Nanobody design against a Clostridium endoglucanase

The starting design is a 126-residue nanobody whose three CDR loops rest on a mostly helical surface of a Clostridium endoglucanase, possibly a single domain of that enzyme.

Target sequence: MCIDVICAAFLHISHLDDFDISFLKEYLNIETNQIVENIITIMGASCRIQYRNIISNYLSSDNQNIVDAAEEALETLDFMVQQKER

Starting nanobody: QVQLQESGGGLVQAGGSLRLSCAASGNSFRYYNMGWYRQAPGKERELVASILITGRTNYADSVKGRFTISRDNAKNTVYLQMNSLKPEDTAVYYCAAVSILVLARDRADLALIDYWGQGTQVTVSS

Here is the predicted structure of the unmutated complex.
Amino acid sequence: MCIDVICAAFLHISHLDDFDISFLKEYLNIETNQIVENIITIMGASCRIQYRNIISNYLSSDNQNIVDAAEEALETLDFMVQQKER
Amino acid sequence: QVQLQESGGGLVQAGGSLRLSCAASGNSFRYYNMGWYRQAPGKERELVASILITGRTNYADSVKGRFTISRDNAKNTVYLQMNSLKPEDTAVYYCAAVSILVLARDRADLALIDYWGQGTQVTVSS
């Protein structure tokens, strides 16, 4: 599976409102650290609170780039969910 | 499909202040992290300041404490307040938008910037 091509394709979309991204969970345990960063960033931008716990698990990663991505993804997710509820 | 228009540039004495504005057209502004970049004569374009949709900011070391980036999501506008200006700050300043899907470590990569403004000249005389 060319998951890196799929992640790059999301860069051409302004928002994720109509896209099912749940399949990305399958790749979190088997992909490189860079792909993991991409997936948790997509989950953070999704405005879908069900991904919050998944992202939070990465706050304890040994890879600082993943920790940084997870912190930002959580901040983005919480912000977007709160704006949508207004 | 985002259009960016900068304003507020000009000529100013060293030690002075300027405020740049960047108006974004379109209804997807809230999906973009925003930044100010500058390009001095003979140099490459560089990141000056960035601001996330959440309001979190980041600054180049050369402008920390002197420049402040802010955004007003309701007005689709981003600002750069520039204080204590130095001749070294002379450059064309560009507003830019990058998708919130772009990784934090990739935001300095100019190839990943989705939209650029046309630029506004800032000239600081000694």

Numbering is sequential along each chain, with no antibody scheme applied. In CDR1, Tyr31 lies against target Ser14, His15 and Met80. In CDR2, Leu52, Ile53, Thr54 and Arg56 cover target Glu72, Glu75, Phe79 and Met80. In CDR3, Ile100 and Leu101 meet a nonpolar patch around target Ala45, Leu103 rests on the same helix, and Arg105 and Arg107 form salt bridges with target Glu37 and Glu72.

All structures and outcomes here are computed by a predictive model, with no assay behind them. Each round changes the nanobody and compares it with the baseline, the best design so far.

1. Tyr31→Phe + Asp114→Glu scores about level with the baseline, which stays. Without its hydroxyl, the CDR1 ring keeps target Met80 but loses Ser14 and His15. In CDR3, Glu114 only grazes target Leu11, as the aspartate does. Together these conservative changes seem to matter little.

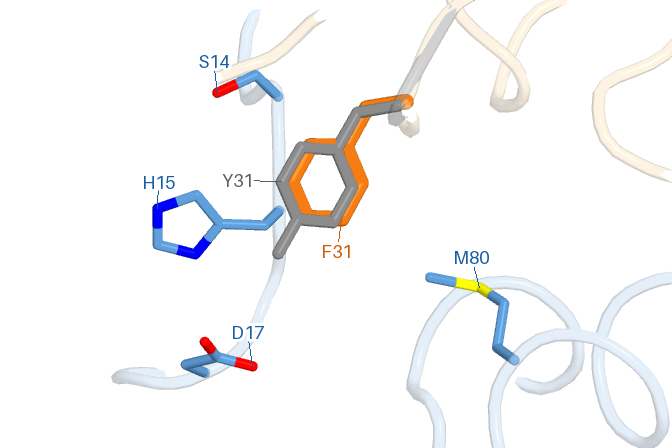
Tyr31→Phe near target Ser14, His15, Asp17 and Met80, with the old side chain gray, the new one orange and target residues blue. Only one of the repeated predictions is pictured each time, with dashes for its possible hydrogen bonds; the description keeps to bonds found in a majority of the models.

2. Arg105→Asp scores far below the baseline. The arginine lies along target Gln34 and Asn65 and pairs with Glu37, whereas the variant has no reliable modelled pose. A short acidic side chain would plausibly replace that attraction with repulsion.

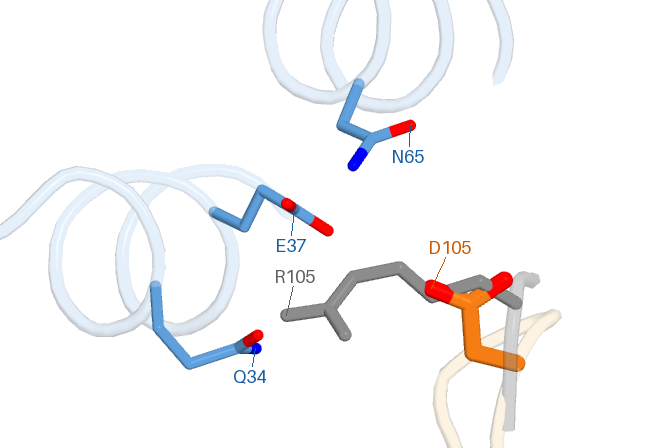
Arg105→Asp with target Gln34, Glu37 and Asn65.

3. Arg105→Trp also falls far below the baseline, and the model again cannot place the nanobody with confidence. Tryptophan offers ample surface for packing but no charge to pair with target Glu37. With the aspartate result, this suggests that the site needs a long, positive side chain and that bulk is no substitute.

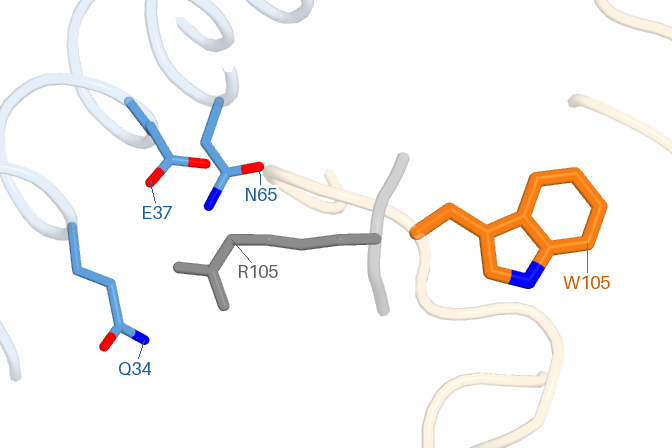
Arg105→Trp, laid onto the earlier design's pose, with target Gln34, Glu37 and Asn65.

4. Leu101→Glu scores far below the baseline. The leucine nestles among target Phe10, Leu11, Ile42 and Ala45, all nonpolar. No dependable pose emerges for the variant, probably because a carboxylate here would have to shed water with no opposite charge to compensate.

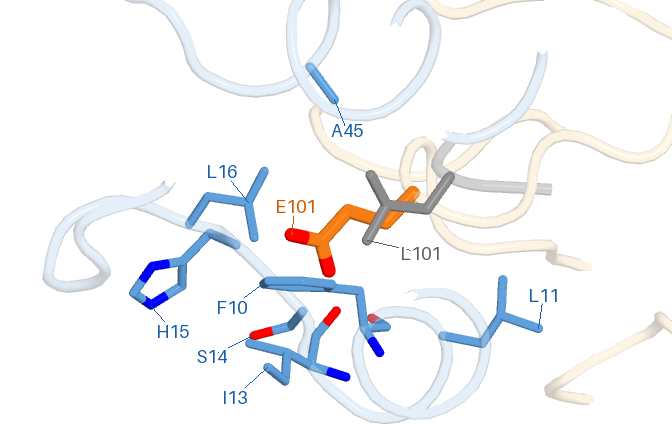
Leu101→Glu, laid onto the earlier design's pose, with target Phe10, Leu11, Ile13, Ser14, His15, Leu16 and Ala45.

5. Leu103→Asn scores above the baseline and replaces it. The leucine lies against target Glu37, Asn38 and Thr41, a polar stretch of helix. Asparagine keeps Thr41 and hydrogen-bonds to Asn38. Nearby, nanobody Ser99 gains a hydrogen bond to the backbone of target Ile13, and Leu101 reaches target Ile13 and Leu16. The more compact residue may let CDR3 settle better.

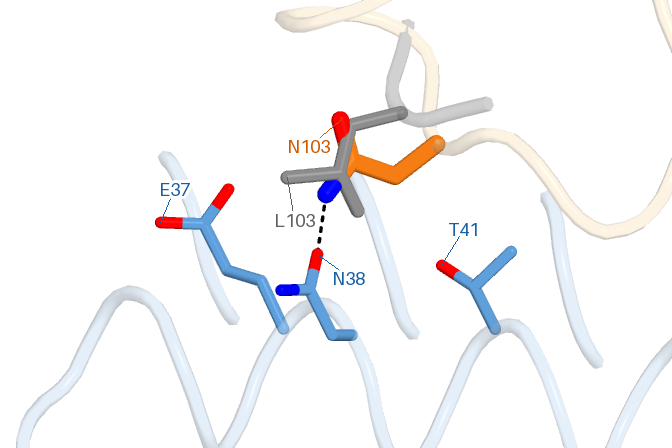
Leu103→Asn with target Glu37, Asn38 and Thr41.

6. Ala104→Pro scores much the same as the baseline and is not kept. The alanine only brushes target Glu72, while proline rests on both Ala69 and Glu72. Nanobody Arg56 gains a salt bridge to target Glu72, and Asn103 and Asp106 gain hydrogen bonds to target Glu37 and Gln34. However, the bond from Ser99 to target Ile13 disappears, as does the packing of Asn103 on target Thr41, so gains and losses may cancel.

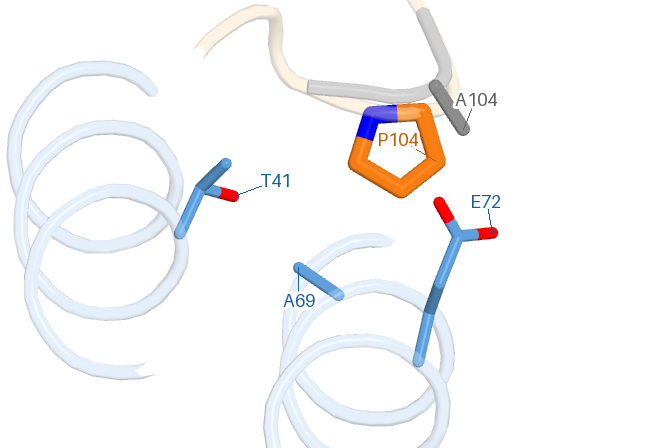
Ala104→Pro with target Thr41, Ala69 and Glu72.

7. Ser28→Asp + Asn103→Pro comes out above the baseline, and both changes carry forward. Position 28 in CDR1 stays peripheral, now skimming target His15 as well as Ser14. Pro103 keeps target Thr41 but gives up the hydrogen bond to Asn38, so that bond appears dispensable. Nanobody Arg105 shifts its packing from target Asn65 to Gln34 and Glu37. Proline may steady the loop, though the two changes cannot be credited separately.

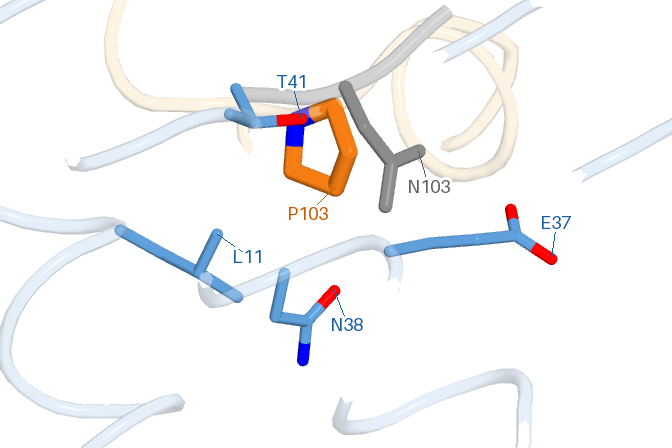
Asn103→Pro with target Leu11, Glu37, Asn38 and Thr41.

8. Pro103→Leu + Leu112→Ala scores far below the baseline. Leu103 adds target Glu37 to the Thr41 contact, while Ala112 loses the leucine's hold on target Leu11. Nanobody Leu101 picks up target Leu11 but lets go of Leu16, Leu52 leaves target Glu72, and Ser99 loses its backbone hydrogen bond. This partly reverses the gains of round 5, although either change could be responsible.

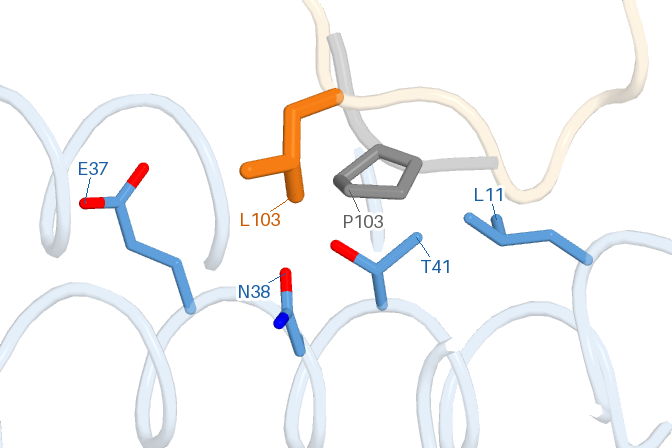
Pro103→Leu with target Leu11, Glu37, Asn38 and Thr41.

9. Thr54→Asp scores below the baseline. The threonine in CDR2 sits against target Glu75 and Phe79. Aspartate keeps Phe79 but brings a negative charge close to Glu75. Repulsion is the likely cost, and the extra packing of nanobody Arg56 on that glutamate does not make up for it.

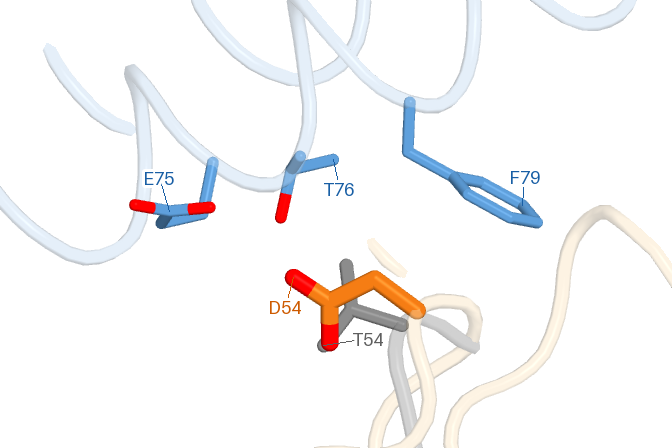
Thr54→Asp with target Glu75, Thr76 and Phe79.

10. Thr54→Ser + Arg107→Ser lands far below the baseline. Lacking threonine's methyl group, Ser54 keeps target Glu75 but loses Phe79, and Ser107 forfeits the salt bridge to target Glu72. Nanobody Arg56 now pairs with target Glu71 and touches Glu72, Ile53 gains target Thr76, and Arg105 loses its packing on target Gln34 and Glu37. The missing salt bridge is a plausible cause, but it is not tested alone.

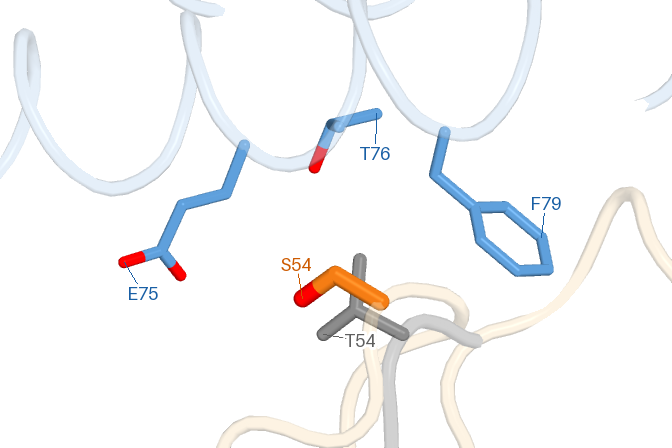
Thr54→Ser with target Glu75, Thr76 and Phe79.

11. Ile100→Phe + Leu112→Ala scores far below the baseline. The larger ring adds target His15 and Thr76 to the isoleucine's Ala45 and Met80. Ala112 again loses target Leu11, which nanobody Leu101 and Pro103 now touch. Meanwhile nanobody Tyr32, Ile53 and Ser99 part from target Ser14, Met80 and Ile13, respectively. The ring may crowd its neighbours, but Leu112→Ala, shared with round 8, could equally explain the drop.

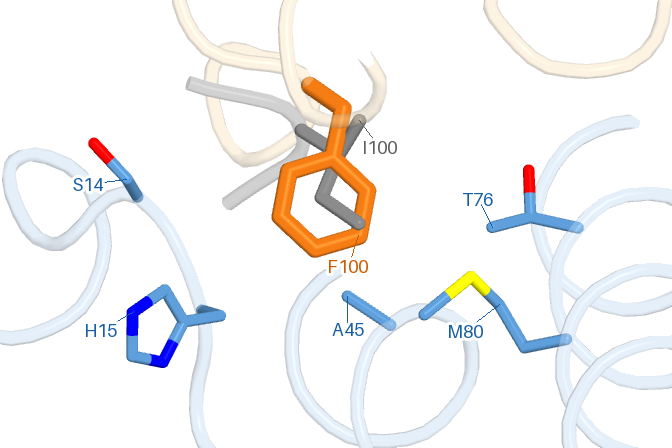
Ile100→Phe with target Ser14, His15, Ala45, Thr76 and Met80.

12. Tyr32→Ile + Arg56→Lys ends far below the baseline. The tyrosine rests on target Ser14, whereas isoleucine makes no lasting contact. Lys56 keeps the positive charge but scarcely reaches target Glu75, the arginine's salt-bridge partner, and nanobody Thr54 also slips off that residue. Arginine's longer reach and broad charged tip may matter, though CDR1 and CDR2 both lose contacts here.

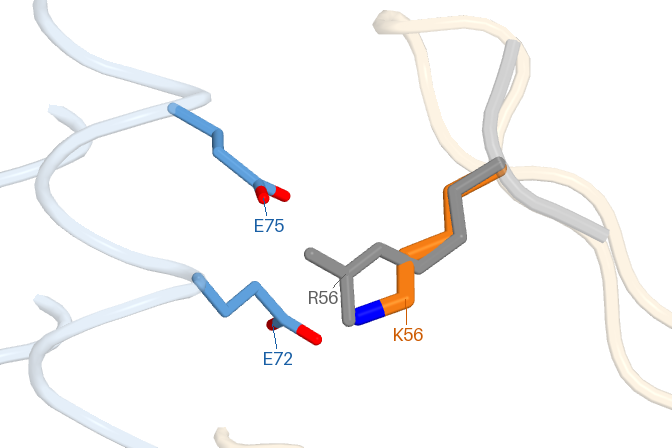
Arg56→Lys with target Glu72 and Glu75.

13. Leu110→Glu + Asp114→Ser scores above the baseline and becomes the new one. Position 110 in CDR3 has no consistent target contact before or after, and Ser114 loses the aspartate's faint touch on target Leu11. The contacts do not explain the improvement, and an effect on loop shape is only a possibility.

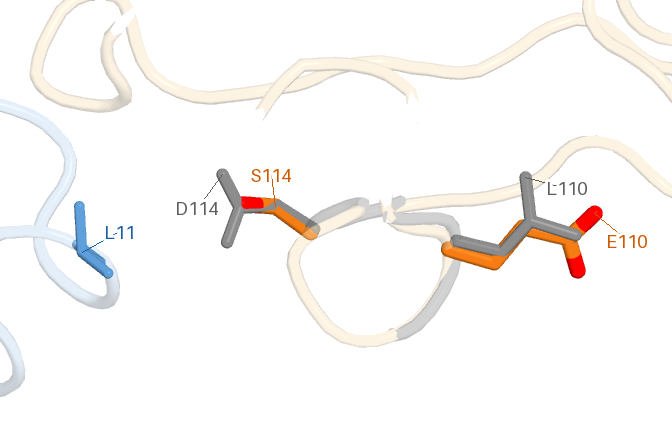
Leu110→Glu + Asp114→Ser with target Leu11.

14. Ile53→Thr + Ser99→Ala scores below the baseline. The smaller, more polar Thr53 keeps target Phe79 but loses Met80. Ala99 has no hydroxyl to bond to the backbone of target Ile13, and merely grazes Ile13 and Ser14. Nanobody Tyr31 also leaves target Ser14. New contacts from Arg30, Leu101 and Pro103 to target Met80, His15 and Leu11, respectively, apparently fail to compensate.

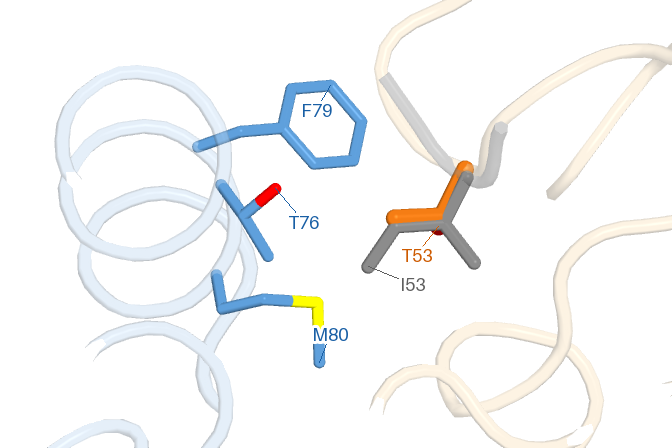
Ile53→Thr with target Thr76, Phe79 and Met80.

15. Tyr31→Phe + Pro103→Leu scores far below the baseline. Phe31 retains target Ser14, His15 and Met80, while Leu103 spreads from target Thr41 onto Glu37 and Asn38. Nanobody Leu101 gains target Phe10, but Leu112 loses target Leu11. Since Tyr31→Phe appears tolerated in round 1, and removing leucine at 103 helps in round 5, Leu103 is the likelier cause despite its wider contact.

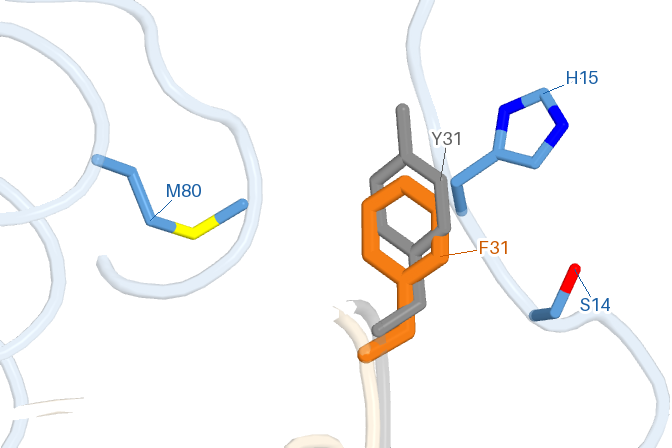
Tyr31→Phe with target Ser14, His15 and Met80.

16. Ala111→Gly scores roughly even with the baseline, which is retained. Neither residue makes a stable contact with the target, so losing this CDR3 methyl group seems to matter little.

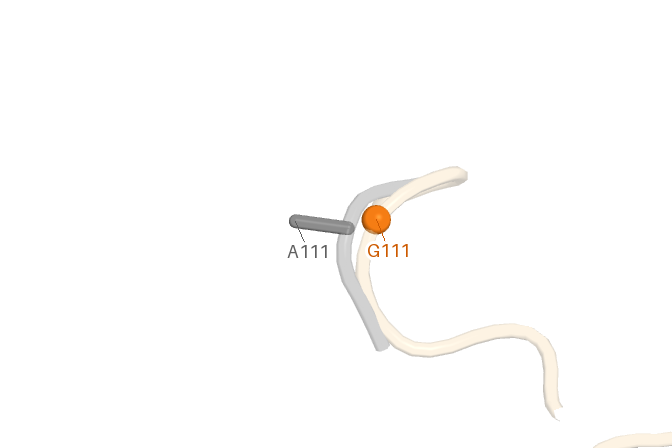
Ala111→Gly, with no target residue close enough to be drawn.

The best design is the one from round 13, which differs from the start by Ser28→Asp + Leu103→Pro + Leu110→Glu + Asp114→Ser. It scores far above the starting nanobody, and its interface is predicted with confidence.

Final nanobody: QVQLQESGGGLVQAGGSLRLSCAASGNDFRYYNMGWYRQAPGKERELVASILITGRTNYADSVKGRFTISRDNAKNTVYLQMNSLKPEDTAVYYCAAVSILVPARDRADEALISYWGQGTQVTVSS

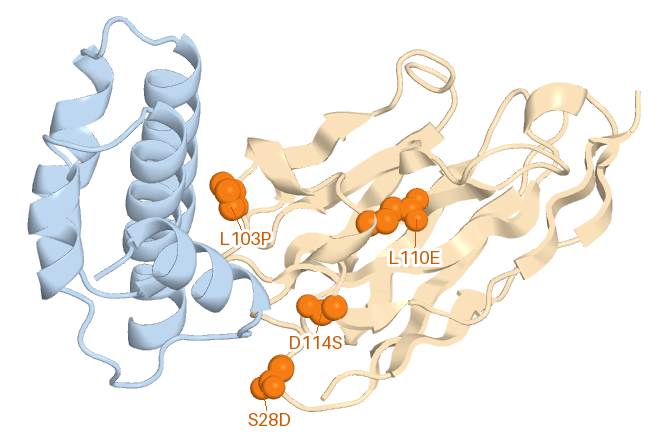
The final complex, with the target pale blue, the nanobody pale orange and side chains that differ from the start as orange spheres.

The predictions favor a binder that combines nonpolar packing with positive charges aimed at this target's glutamates. The clearest preferences, each tested by single changes, are for a hydrophobic residue at 101, facing target Ile13, Leu16, Ile42 and Ala45, and for arginine at 105, facing target Glu37. Position 103, over target Thr41, does better with compact proline or asparagine than with leucine. At 54, threonine suits target Glu75 and Phe79.

Paired changes give less certain support for keeping Arg56 and Arg107 opposite target Glu75 and Glu72, Ile53 and Ile100 against target Met80, Leu112 on target Leu11, Tyr32 on target Ser14, and the Ser99 hydroxyl on the target's Ile13 backbone. The predictions argue against acidic residues at 54, 101 and 105, against tryptophan at 105, and against choosing a larger side chain simply because it touches more of the target.